Substitutions in a minibinder against bis(5'-nucleosyl)-tetraphosphatase

The starting design was a helical binder of 68 residues, modeled against asymmetrical bis(5'-nucleosyl)-tetraphosphatase. Every structure and binding outcome described here was computed rather than measured.

Target sequence: MLEEVSAGVLVYREAETVKYLLLHYPAGHWDFPKGHVEEDESIEETALRELREETGIGEDEIDLKNGFKETIDYIYKKRGELSHKKVIYFLGKTEKKEVKISKEHQGYRWLPFQEAKQKVTFRNARKLLEKSKDFLEGENTKKT

Starting binder sequence: NNGREEKMSRETQDRINELGNILLRALRTGDFKAAIVRLRAFRAKHPLDKDAAEFFDLIMAEAQKRAQ

Predicted starting complex, target first:
């Protein structure tokens, strides 16, 4: 069985409410910025590189939240073989509203939680958004 | 026709996802013998078209290899 590892970032900004960055992928689905881990990269390095390549958001323009590192995985058929694909996600805050998506993508949206949940194509992405919301609410609860 | 083809495709995709989840659970628990039991029960309960049957065979072979 093949093993594949990707890394990505749930990107949010704070306006009147928390808004999440969604990309419109060439295949027509909506998802977060992510890509395959390269041989000489850490998981975090991959996530930051893919973020810059796909959105123009640089490492100095994102604040990765300590304590959020969530993994989704699934098994699919790839060229007659099984592949176990794992995607490791960080959560990051940006002050940038303007995004420079790569030419491969069809567009982007900044959406509040409920709209982001409805917009993402895959069930695992909806669960990931729920975990991010719980994480951010847990930070606020500890302040009181 | 088209409606039936979409439903069969969706049923096939659902079966593929369910089969993948059986092996994925075993990867997390280390219990591949339980996965084989679940796969046998799954096959007994669900008719599988060609695509789902091919996926089943791959999943079963992997579970058996790891259970050995």
């Amino acid at each position: 069985m093949l093993e594949e590892v990707s890394a990505g970032v749930l990107v949010y900004r704070e306006a009147e409410t928390v808004k999440y960055l969604l990309l419109h992928y060439p295949a027509g689905h909506w998802d977060f910025p992510k890509g395959h881990v390269e041989e000489d990269e850490s998981i975090e390095e991959t996530a930051l590189r893919e973020l810059r390549e796909e959105t123009g958001i640089g490492e100095d323009e994102i604040d990765l939240k300590n304590g959020f590192k969530e993994t989704i995985d699934y098994i699919y058929k790839k060229r007659g073989e099984l592949s176990h694909k794992k995607v490791i996600y960080f959560l990051g805050k940006t002050e940038k509203k303007e995004v420079k998506i790569s030419k491969e993508h069809q567009g982007y949206r900044w959406l509040p939680f409920q709209e982001a949940k409805q917009k993402v194509t895959f069930r695992n992405a909806r669960k990931l958004l729920e975990k991010s919301k719980d994480f951010l609410e847990g930070e606020n609860t500890k302040k009181t | 026709n088209n409606g039936r083809e979409e439903k069969m495709s969706r049923e096939t995709q659902d079966r593929i996802n369910e089969l993948g989840n059986i092996l994925l659970r075993a990867l997390r628990t280390g219990d591949f013998k339980a996965a084989i039991v679940r796969l046998r029960a799954f096959r007994a309960k669900h008719p599988l078209d060609k695509d789902a049957a091919e996926f089943f065979d791959l999943i079963m072979a992997e579970a058996q290899k790891r259970a050995q």

The binder's second and fourth helices lay across target strands. From helix 2, Leu23, Leu24 and Leu27 covered a patch including target Met1, Tyr74, Ile75 and His84, while Arg28 paired with target Asp73. From helix 4, Phe55, Leu58, Ile59 and Glu62 gathered around target Leu82, and Glu54 paired with target Lys77. Each variant was built from, and compared with, the best design so far, called the parent sequence.

The first variant had histidine in place of Gly20, lysine in place of Leu24 and glutamine in place of Leu27. Its predicted hold on the target was far looser, and it was dropped. Gly20 had grazed target Ile75, and the leucines had covered the neighboring patch, but the variant found no reliable placement. Bulky polar groups probably suited this largely nonpolar surface poorly, though no single substitution could be blamed.

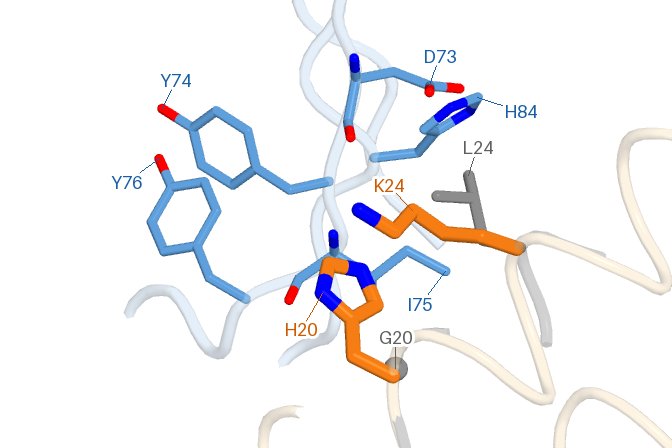
Lysine in place of Leu24 and histidine in place of Gly20, overlaid on the parent's pose near target Asp73, Tyr74, Ile75 and His84, with old side chains gray, new ones orange and target residues blue. These views use one predicted model apiece and draw its polar contacts as dashes; the description keeps to bonds found in a majority of the models.

Leucine in place of Glu11, in helix 1, probably left the binder holding the target more tightly, and this became the parent sequence. Neither side chain made a lasting target contact, so direct interactions did not explain the gain. The pose shifted, perhaps because removing a charge changed how the helix settled.

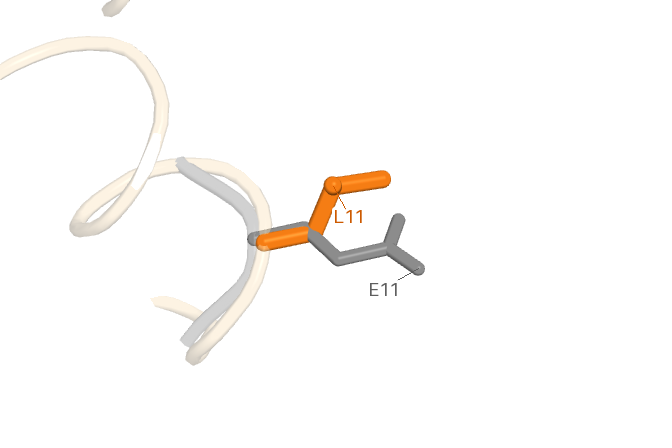
Leucine in place of Glu11, with the parent overlaid on the variant's pose and no target residue close enough to draw.

When tyrosine in place of Leu24 was modeled, the complex was greatly destabilized, and the variant was discarded. Leucine had touched target Asp73, Tyr74, Ile75 and His84, whereas tyrosine reached only Asp73. The binder moved, bringing Leu27 onto target Ile75 and breaking Arg28's salt bridge. The long, rigid side chain apparently fitted this site poorly.

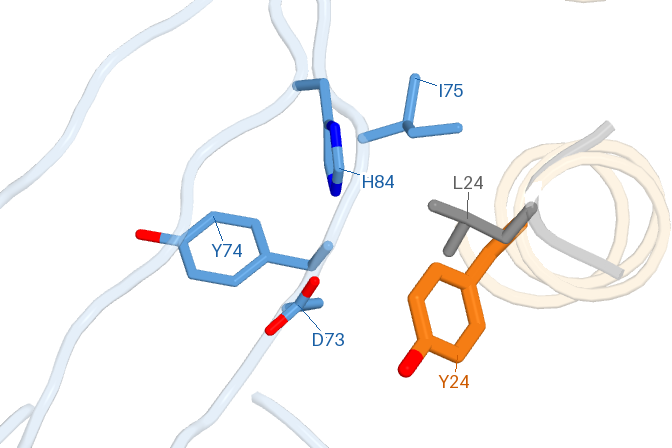
Tyrosine in place of Leu24, beside target Asp73, Tyr74, Ile75 and His84.

Aspartate in place of Glu54 was neutral for predicted affinity, so glutamate stayed. The pose shifted and the shorter acid only brushed target Lys77, suggesting that the lost salt bridge had contributed little.

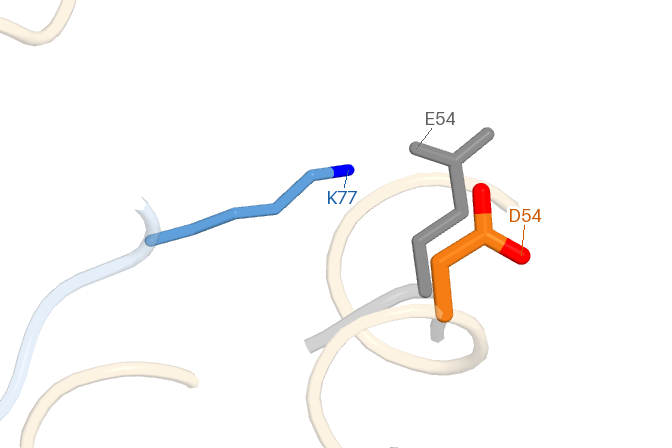
Aspartate in place of Glu54, beside target Lys77.

With phenylalanine in place of Leu24, valine in place of Phe55 and leucine in place of Glu62, predicted binding trailed far behind that of the parent sequence, which was retained. Phe24 kept leucine's partners, but the small Val55 merely skimmed target Ile75, Lys77 and Leu82, and Leu62 lost target Met1 and Leu82. In the shifted pose, Asp14 paired with target Arg123, while Arg10 approached the like-charged target Arg126 and Arg28 lost its salt bridge. Thinner packing along helix 4 was one plausible cause.

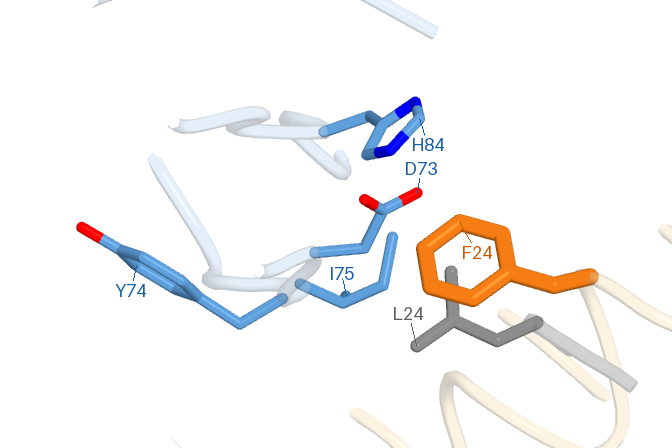
Phenylalanine in place of Leu24, beside target Asp73, Tyr74, Ile75 and His84.

Aspartate in place of Arg4 made the predicted hold neither tighter nor looser and was not kept. Arginine had rested against target Tyr74 and Phe122, whereas aspartate formed a salt bridge with target Lys85. The exchange of packing for charge pairing seemed roughly even.

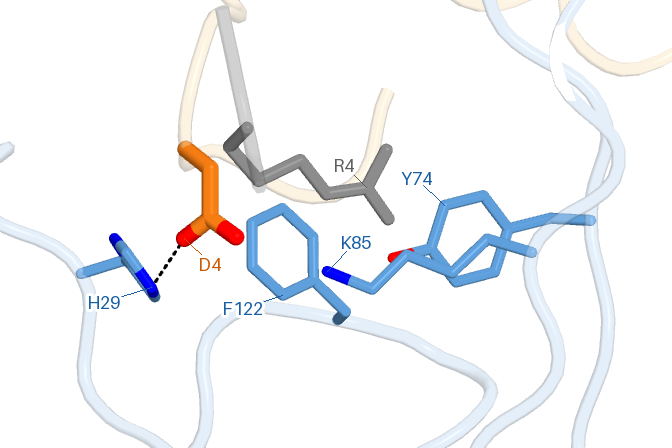
Aspartate in place of Arg4, with target His29, Tyr74, Lys85 and Phe122.

Isoleucine in place of Glu62 probably weakened binding, and it was set aside. Both residues touched target Met1 and Leu82, and binder Leu23 even gained contact with Met1, so the contacts did not explain the loss. Isoleucine's branching close to the backbone may have been awkward in this helix.

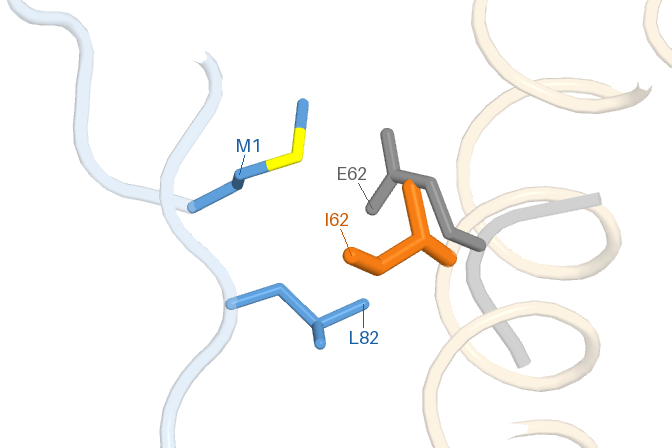
Isoleucine in place of Glu62, beside target Met1 and Leu82.

When glutamine in place of Asn2 was modeled, the complex was essentially unaffected, and the parent sequence stood. Asparagine had only grazed target His29, Asp31, Lys34 and Tyr74, and glutamine had no regular partner. Little seemed to depend on these glancing contacts.

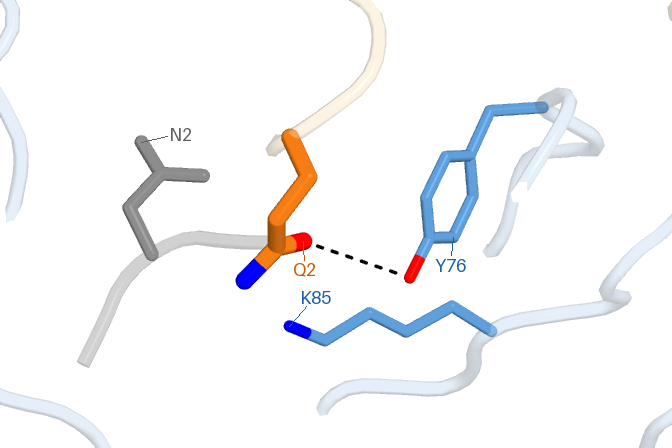
Glutamine in place of Asn2, with the parent overlaid on the variant's pose near target Tyr76 and Lys85.

Proline in place of Asn17 enhanced predicted affinity and was carried forward. Asparagine had made no stable contact, and proline only brushed target Arg123, but the pose changed. Binder Glu5 gained a hydrogen bond to the backbone of target Arg79, and Glu6 lay against and hydrogen bonded to target Tyr74. Meanwhile, Leu24 left target His84 and Arg28 lost target Asp73. Proline restricts the backbone and, near the start of helix 2, may have steered helix 1 toward the target.

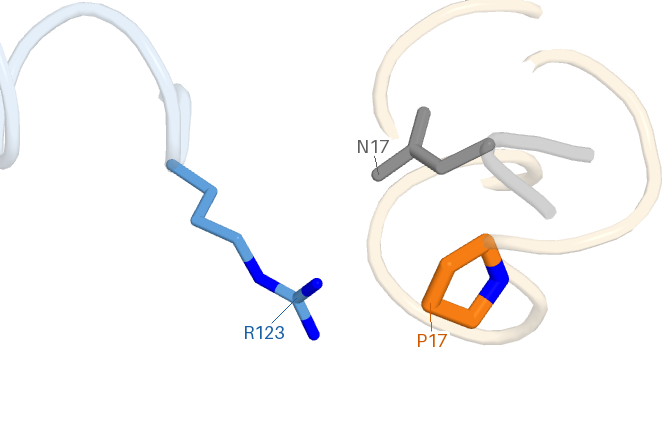
Proline in place of Asn17, with the parent overlaid on the variant's pose near target Arg123.

With asparagine in place of Asp14, methionine in place of Leu23 and isoleucine in place of Glu54, predicted binding fell behind that of the parent sequence, and none was kept. Position 14 lost its hydrogen bonds and packing with target Arg123, Met23 stayed on target Ile75, and Ile54 could not pair with target Lys77. The shifted pose restored Arg28's salt bridge but cost Glu5 and Glu6 their contacts with target Arg79, Tyr76 and Lys85. Loosening of helix 1 may have explained the decline.

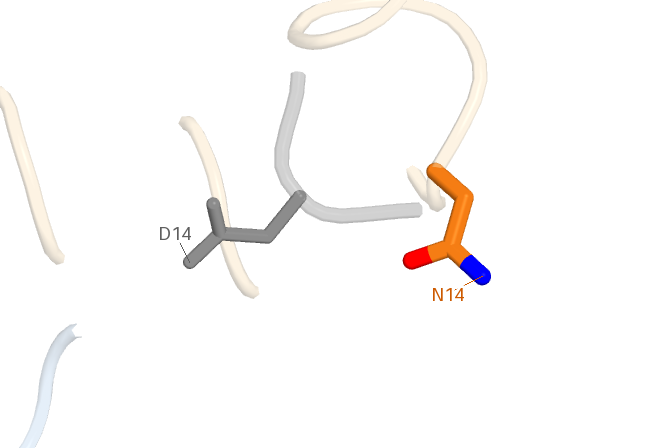
Asparagine in place of Asp14, with the parent overlaid on the variant's pose and no target residue close enough to draw.

Next came arginine in place of Met8, valine in place of Ile36 and leucine in place of Phe55. The predicted hold was tighter, and all three entered the parent sequence. Positions 8 and 36 had no lasting target contact before or after. Phe55 had lain against target Ile75, Tyr76 and Leu82, whereas leucine only skimmed Lys77 and Leu82. The contacts offered no reason for the gain, and no substitution could be credited alone.

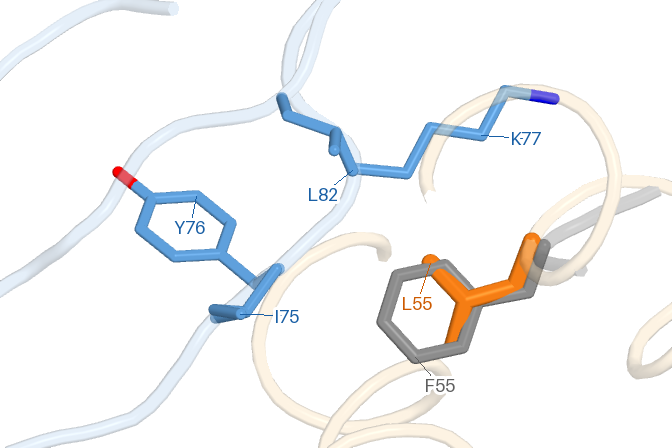
Leucine in place of Phe55, beside target Ile75, Tyr76, Lys77 and Leu82.

Asparagine in place of Asp14, now alone, probably left binding about as tight, and aspartate was retained. Asparagine preserved hydrogen bonding with target Arg123, added a bond to the Thr121 backbone and leaned against Phe122. Hydrogen bonding thus seemed to matter more than charge here, and this substitution alone was unlikely to explain the earlier triple variant's decline.

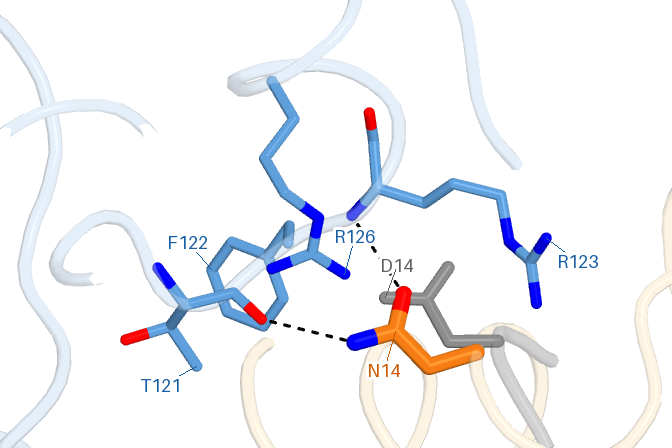
Asparagine in place of Asp14, with target Thr121, Phe122, Arg123 and Arg126.

When aspartate in place of Asn2 was modeled, the complex was about as stable, and the parent sequence was unchanged. Aspartate formed a salt bridge with target Arg79 where asparagine had lacked a partner. A charge pair at a presumably exposed, mobile chain end may have been worth little.

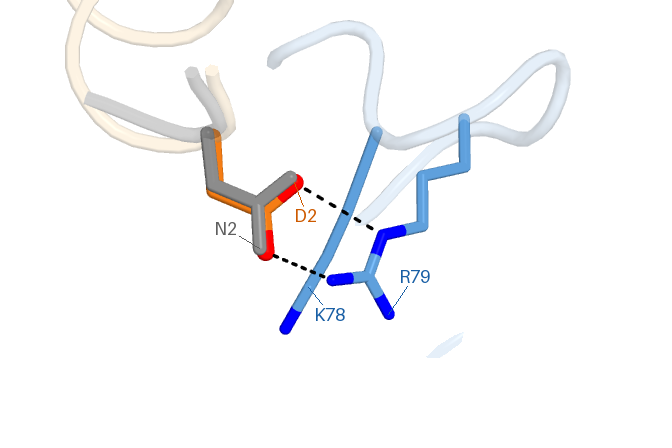
Aspartate in place of Asn2, near target Lys78 and Arg79.

Asparagine in place of Arg10, threonine in place of Leu23 and tyrosine in place of Glu54 together reduced predicted affinity and were discarded. Asn10 still touched target Tyr74 and Phe122, but lacked arginine's salt bridge to Asp31 and hydrogen bonds to Tyr74 and Asn124. Thr23 stayed on target Ile75, and Tyr54 rested against target Lys77, which now paired with binder Glu5. Losing arginine's polar network was a likely cause, though it was not tested separately.

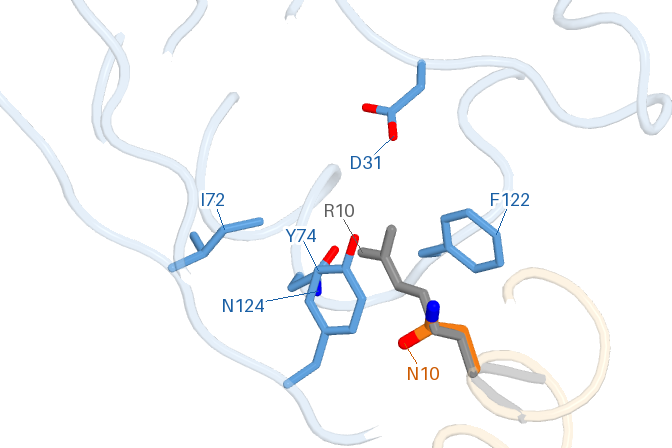
Asparagine in place of Arg10, with target Asp31, Ile72, Tyr74, Phe122 and Asn124.

With glutamate in place of Ser9, predicted binding trailed that of the parent sequence, so serine stayed. Glutamate kept contact with target Tyr76 but exchanged serine's hydrogen bond to the target Lys77 backbone for a salt bridge with that lysine. Binder Leu58 lost target Gly80, although Glu5, Leu24 and Ile59 gained packing. A small hydroxyl group apparently suited this close approach better than a long acid.

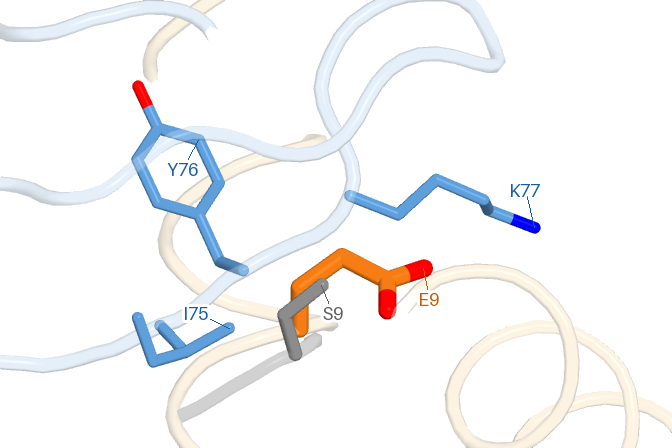
Glutamate in place of Ser9, beside target Ile75, Tyr76 and Lys77.

Methionine in place of Glu62 left the predicted hold much the same and was not adopted. It touched target Met1 and Leu82 just as glutamate had. Together with the isoleucine result, this suggested that a flexible, unbranched chain mattered more here than charge.

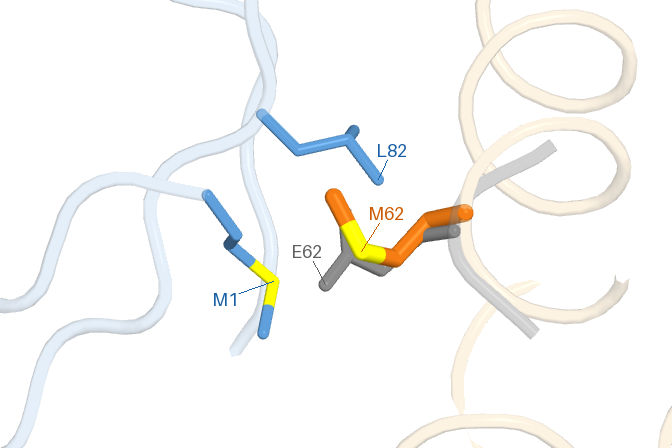
Methionine in place of Glu62, beside target Met1 and Leu82.

The best design carried Arg8, Leu11, Pro17, Val36 and Leu55. It was predicted to bind far better than the starting design, with a confidently modeled interface.

Final binder sequence: NNGREEKRSRLTQDRIPELGNILLRALRTGDFKAAVVRLRAFRAKHPLDKDAAELFDLIMAEAQKRAQ

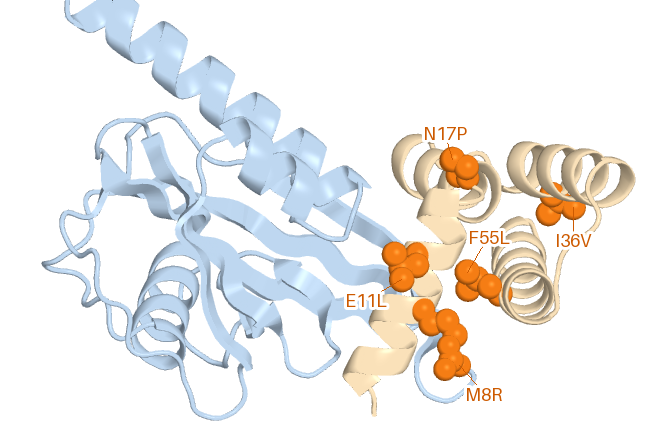
The final complex, with the target pale blue, the binder pale orange and side chains that differ from the start as orange spheres.

The predictions favored a binder that covered the target's strands with aliphatic side chains: Leu23 and Leu24 against target Ile75, Leu27 against Met1 and His84, and Leu58 and Ile59 against Leu82, with an unbranched residue at position 62. They also favored a closely seated helix 1, probably helped by Pro17. There, binder Glu6 engaged target Tyr74 and Lys85, the small Ser9 bonded to the target Lys77 backbone, and the long, basic Arg10 reached target Asp31 and Asn124. Leu11 ended up against target Phe122, and either aspartate or asparagine at position 14 could hydrogen bond to target Arg123.

The predictions argued against tyrosine at position 24, glutamate at 9 and isoleucine at 62, and, less conclusively, against polar replacements for the helix 2 leucines or shortening Arg10. New salt bridges at positions 2, 4 and 9 brought no predicted gain, whereas the favored substitutions added almost no direct contact when introduced and may have acted through the binder's shape and seating.